Nanobody edits against a bacterial Swt1-like HEPN domain-containing protein

Target, a Swt1-like HEPN domain-containing protein: MDNFLHVTAVEIRRYLAKNLPALDAEWWRKHVIDRLSFQQQRIAQEKGLTKLEDLDLAALLRIFDQNWFELSGREGSLPREARNWVKELQTIRNKWAHRSGQIMPATDIFRDLDTTGRLLSAIGGSPESLAEIEQ

Starting nanobody, numbered sequentially like the target: QVQLQESGGGLVQAGGSLRLSCAASGSTSNIRVMGWYRQAPGKLRELVAAIRSSGRTVYADSVKGRFTISRDNAKNTVYLQMNSLKAEDTAVYYCNAYDYRGGDREDYWGQGTQVTVSS

Every structure and binding outcome here was computationally predicted, not measured.

The first mutant combined R32Q in CDR1 with Y100R and R105K in CDR3. Arg32 had paired with target Glu88 and hydrogen-bonded to Thr115, Tyr100 had rested on Glu88, and Arg105 had paired with target Asp112. The modelled interface deteriorated sharply, leaving no reliable pose. Losing Arg32's charge may have contributed, but the edits could not be separated. The starting design remained the template.

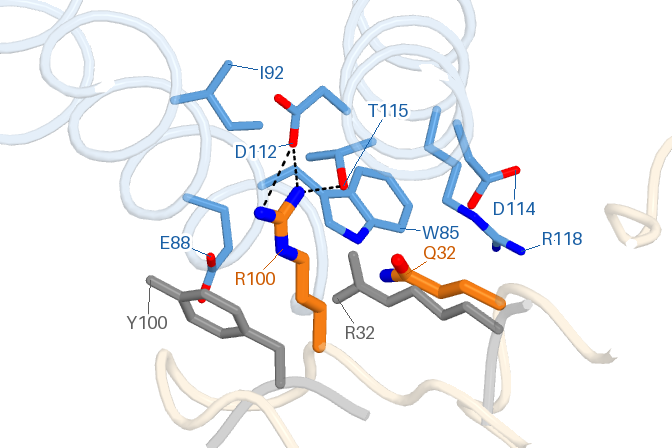
Y100R and R32Q near target Glu88, Thr115 and Arg118, with old side chains gray, new ones orange and target residues blue. The close-ups each come from a single predicted structure, whose polar contacts are dashed; the discussion ignores those that don't recur across predictions.

Next came I51L and V58F in CDR2, with Y100S. Ile51 had grazed target Phe110, Val58 had packed against it, and Tyr100 had lain on target Glu88. This mutant was expected to be a weaker binder. Leu51 remained peripheral, Phe58 additionally reached target Ala106, and Ser100 hydrogen-bonded to Glu88. The binder's Arg56 lost its salt bridge to target Glu134, perhaps because the bulkier Phe58 shifted the loop.

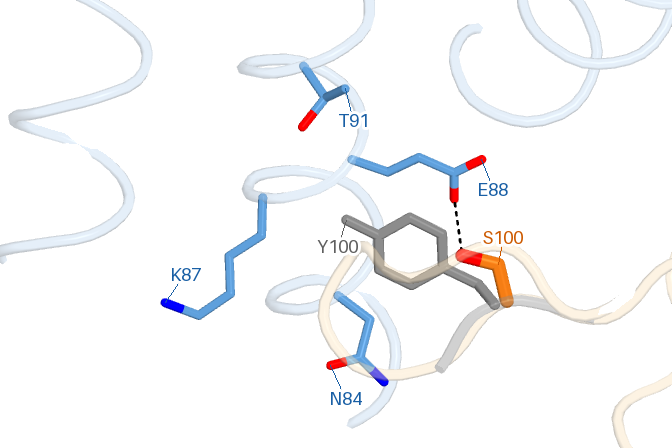
Y100S with target Asn84, Lys87, Glu88 and Thr91.

S53K alone replaced a CDR2 serine that had hydrogen-bonded to target Arg118. The modelled interface deteriorated greatly, and the nanobody could not be placed with confidence. A long, positive lysine probably suited the space beside an arginine poorly.

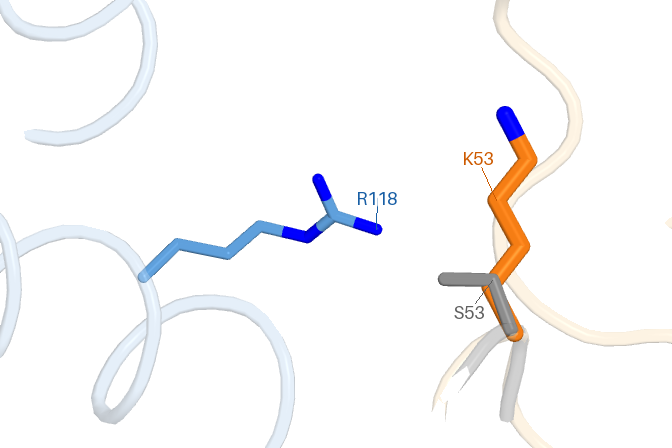
S53K beside target Arg118.

R56V removed a CDR2 arginine that had formed a salt bridge and a backbone hydrogen bond with target Glu134. The modelled interface improved, and this mutant became the template. Val56 packed against target Phe110, while the binder's Arg105 gained a hydrogen bond to target Thr115. Extending the nonpolar cover over Phe110 was apparently worth more than an ion pair made by a flexible side chain.

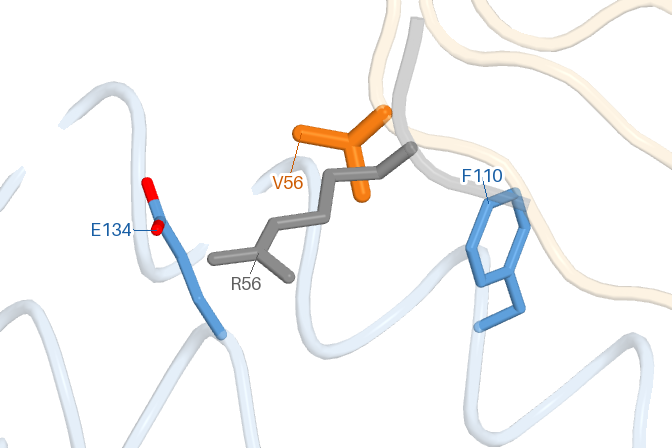
R56V with target Phe110 and Glu134.

V58A, Y100R and R105K were then tried together. In the template, Val58 had touched target Phe110, Tyr100 had lain on target Asn84 and Glu88, and Arg105 had paired with Glu88 and Asp112. A much weaker binder was expected, with no dependable pose. The same CDR3 pair had appeared in the first mutant, which cast suspicion on it, although alanine could also have thinned the packing on Phe110.

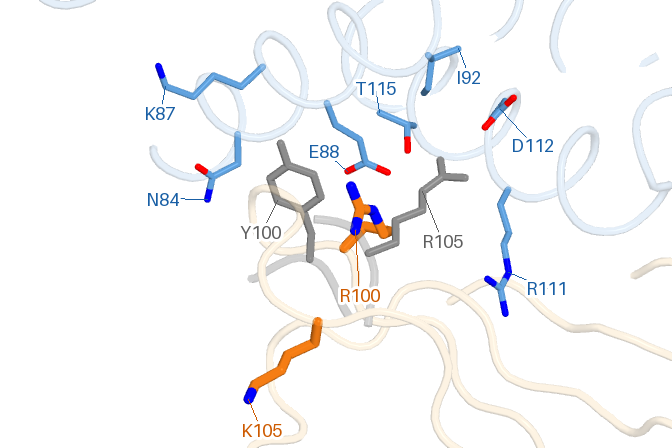
R105K and Y100R overlaid on the template's pose, near target Glu88, Arg111 and Asp112.

Y98F removed the hydroxyl from a CDR3 ring that had packed against target Arg111. The modelled interface deteriorated. Phe98 kept that contact, but the binder's Arg105 lost its bonds to target Glu88 and the Arg111 backbone, pairing with Asp108 and sitting near Arg111's positive charge. The cost seemed to lie in this rearrangement of a neighbour.

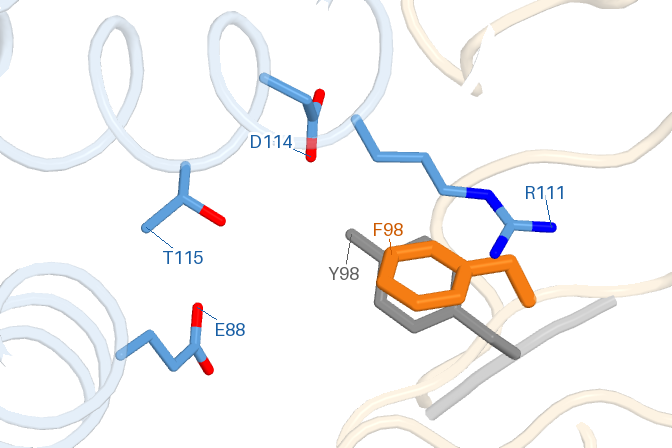
Y98F with target Glu88, Arg111, Asp114 and Thr115.

The following mutant carried R32E, Y98W and R105H. Both arginines had formed salt bridges to target Glu88, and Tyr98 had leaned on target Arg111. It was expected to be a far weaker binder and had no trustworthy placement. Glu32 would have faced the acid that Arg32 had attracted, a plausible cause, though crowding by tryptophan was also possible.

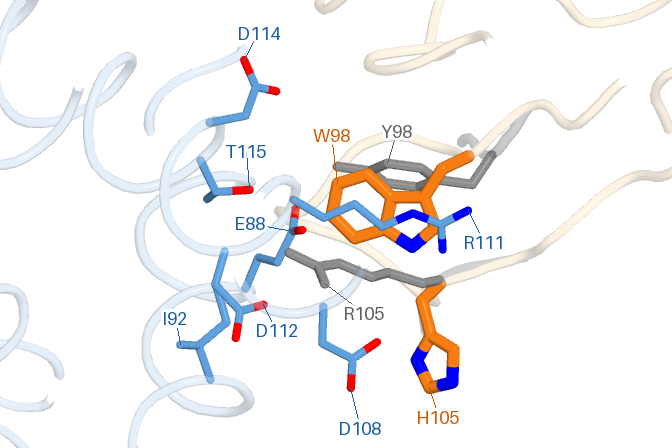
R105H and Y98W overlaid on the template's pose, near target Glu88, Arg111 and Asp112.

S53T, V56I and D107S altered, respectively, a hydrogen bond to target Arg118, packing on target Phe110 and a CDR3 salt bridge to target Arg111. The modelled interface deteriorated severely, and the pose became uncertain. The CDR2 edits were chemically mild, so removing Asp107's charge was the likeliest explanation, though it was not tested alone.

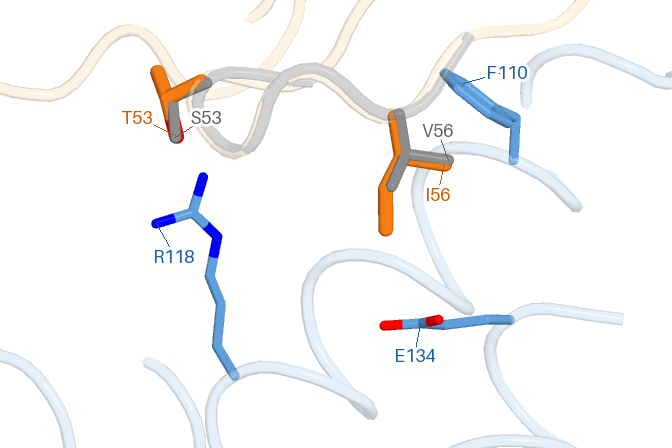
V56I and S53T overlaid on the template's pose, with target Phe110, Arg118 and Glu134.

R32N, Y98R and Y100D followed. Arg32 had bonded to target Glu88 and Thr115, Tyr98 had covered target Arg111, and Tyr100 had touched target Asn84 and Glu88. The expectation was a much weaker binder, and no convincing complex emerged. Asparagine could not preserve the salt bridge, and Arg98 would have brought like charge to Arg111; either might have mattered.

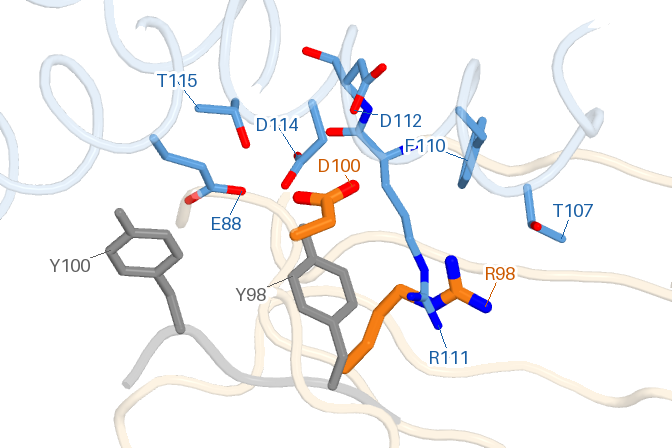
Y98R and Y100D overlaid on the template's pose, near target Glu88 and Arg111.

Another mutant joined V33I in CDR1 to Y100E and R105P. Val33 had contacted target Phe110, Arg111 and Asp114, Tyr100 had rested on target Asn84 and Glu88, and Arg105 had bridged Glu88 and Asp112 while lying near target Lys95. It was expected to be a stronger binder and became the template. Ile33 kept valine's partners, Glu100 hydrogen-bonded to target Asn84 and Trp85 despite the nearby Glu88, and Pro105 packed against Glu88. The binder's Arg32 gained a salt bridge to target Asp114, while framework packing on target Thr107 was lost. Fuller packing by isoleucine or a loop stiffened by proline might have helped, but no edit could be credited individually. Arg105's salt bridges were evidently dispensable in this combination.

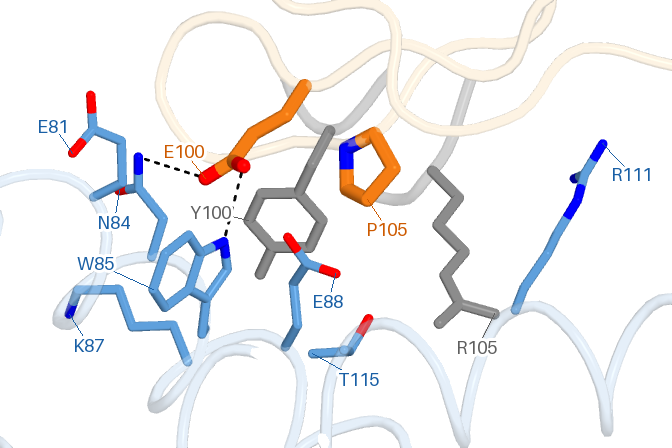
R105P and Y100E with target Asn84, Trp85, Glu88 and Arg111.

R32E, S53E and T57A were made on this template. Arg32 had paired with target Glu88 and Asp114, Ser53 had bonded to target Arg118, and Thr57 in CDR2 had only brushed target Phe110. The modelled interface deteriorated drastically, with no settled pose. Glu53 might have complemented Arg118, but any benefit was probably outweighed by placing Glu32 among acids.

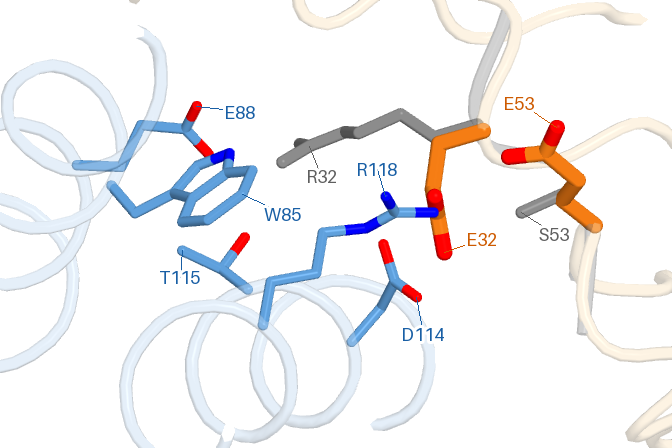
R32E and S53E overlaid on the template's pose, near target Glu88, Asp114 and Arg118.

I51S, N96M and Y98N came next. Ile51 had been marginal to target Phe110, whereas Asn96 in CDR3 had hydrogen-bonded to target Arg111 and Tyr98 had packed against it. A far weaker binder was expected, and its position could not be resolved. Stripping both a polar partner and an aromatic face from Arg111 offered a likely reason.

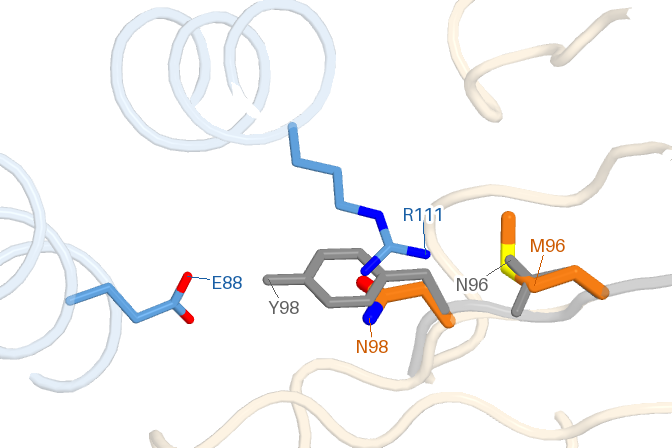
Y98N and N96M overlaid on the template's pose, with target Glu88 and Arg111.

Y98F was then combined with D99A and D104Q, also in CDR3. Tyr98 had lain against target Arg111, and neither aspartate had made lasting contact with the target. The modelled interface improved, making this mutant the template. Phe98 stayed on Arg111, and Ala99 and Gln104 made no persistent contacts. Arg32 lost its bridge to target Asp114, and Glu100 its bond to target Asn84, so the contacts did not explain the gain. Removing negative charge near target Glu88 may have helped. Y98F may also have cost less than before because Arg105 was no longer there to be disturbed.

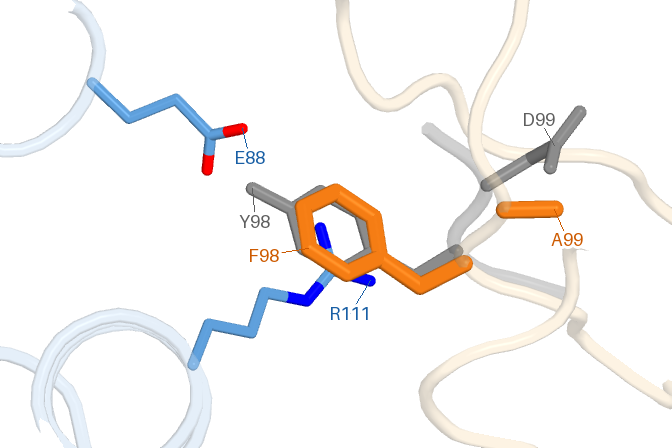
Y98F and D99A with target Glu88 and Arg111.

R32L, R52M and G103L each introduced a nonpolar side chain. Arg32 had bonded to target Glu88 and Thr115. Arg52 in CDR2 had hydrogen-bonded to the backbone of target Phe110 and packed along Phe110, Leu113 and Asp114, while Gly103 in CDR3 had skimmed target Asn84 and Glu88. This mutant was expected to be a much weaker binder and lacked a credible pose. Neither leucine nor methionine could reproduce the arginines' polar bonds, and replacing glycine might have strained the loop.

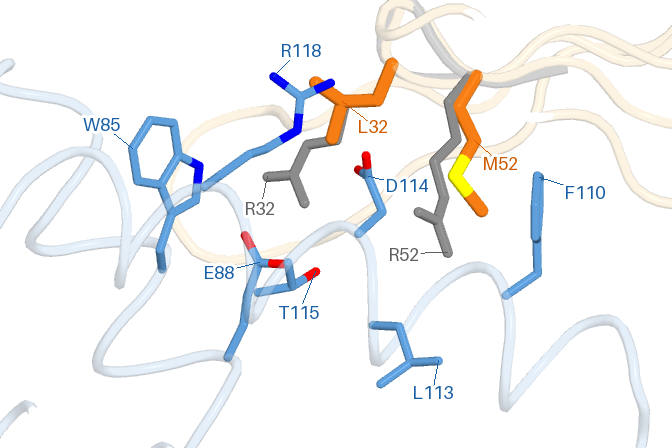
R52M and R32L overlaid on the template's pose, near target Glu88, Phe110 and Asp114.

R52D alone changed the arginine that had bonded to the backbone of target Phe110 and stretched along Leu113 and Asp114. The modelled interface deteriorated. Asp52 still touched Phe110 but lost the hydrogen bond and the other packing, and it sat near Asp114's negative charge. It was probably both too short and unfavorably charged.

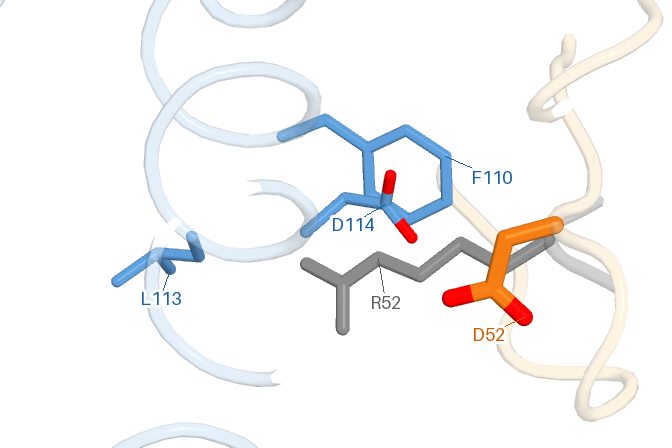
R52D with target Phe110, Leu113 and Asp114.

The best design carried V33I, R56V, Y98F, D99A, Y100E, D104Q and R105P. Its interface was confidently modelled, and it was expected to be a far stronger binder than the starting nanobody.

Final sequence: QVQLQESGGGLVQAGGSLRLSCAASGSTSNIRIMGWYRQAPGKLRELVAAIRSSGVTVYADSVKGRFTISRDNAKNTVYLQMNSLKAEDTAVYYCNAFAERGGQPEDYWGQGTQVTVSS

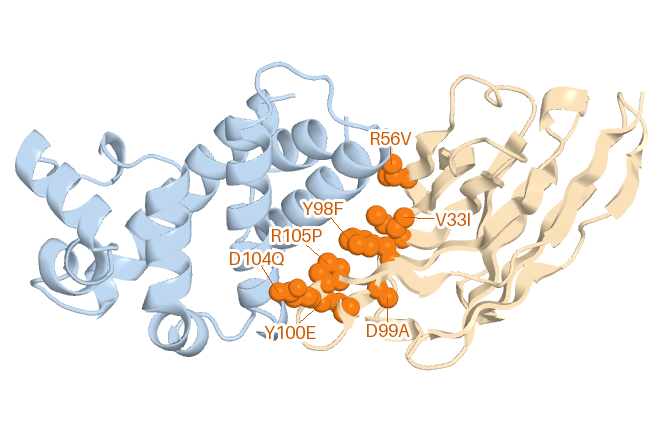
The final complex, with the target pale blue, the binder pale orange and side chains differing from the start as orange spheres.

Overall, the predictions favored covering the helical target surface around Phe110 with compact nonpolar side chains, here the binder's Ile33, Ala50, Val56 and Val58, alongside a long Arg52 that reached the target backbone. Target Arg111 was best served by an aromatic ring at binder position 98, a hydrogen bond from Asn96 and a salt bridge from Asp107. Near target Glu88 and Trp85, the favored arrangement was Arg32 with Glu100 and Pro105, while target Arg118 suited the small, polar Ser53.

The predictions disfavored lysine at binder position 53 and aspartate at 52, each tested alone. Every mutant that replaced Arg32, Asn96 or Asp107, or put a non-aromatic residue at 98, also fared much worse, though always alongside other edits. Salt bridges were not uniformly worth keeping, since those of Arg56 and Arg105 were given up as the modelled interface improved.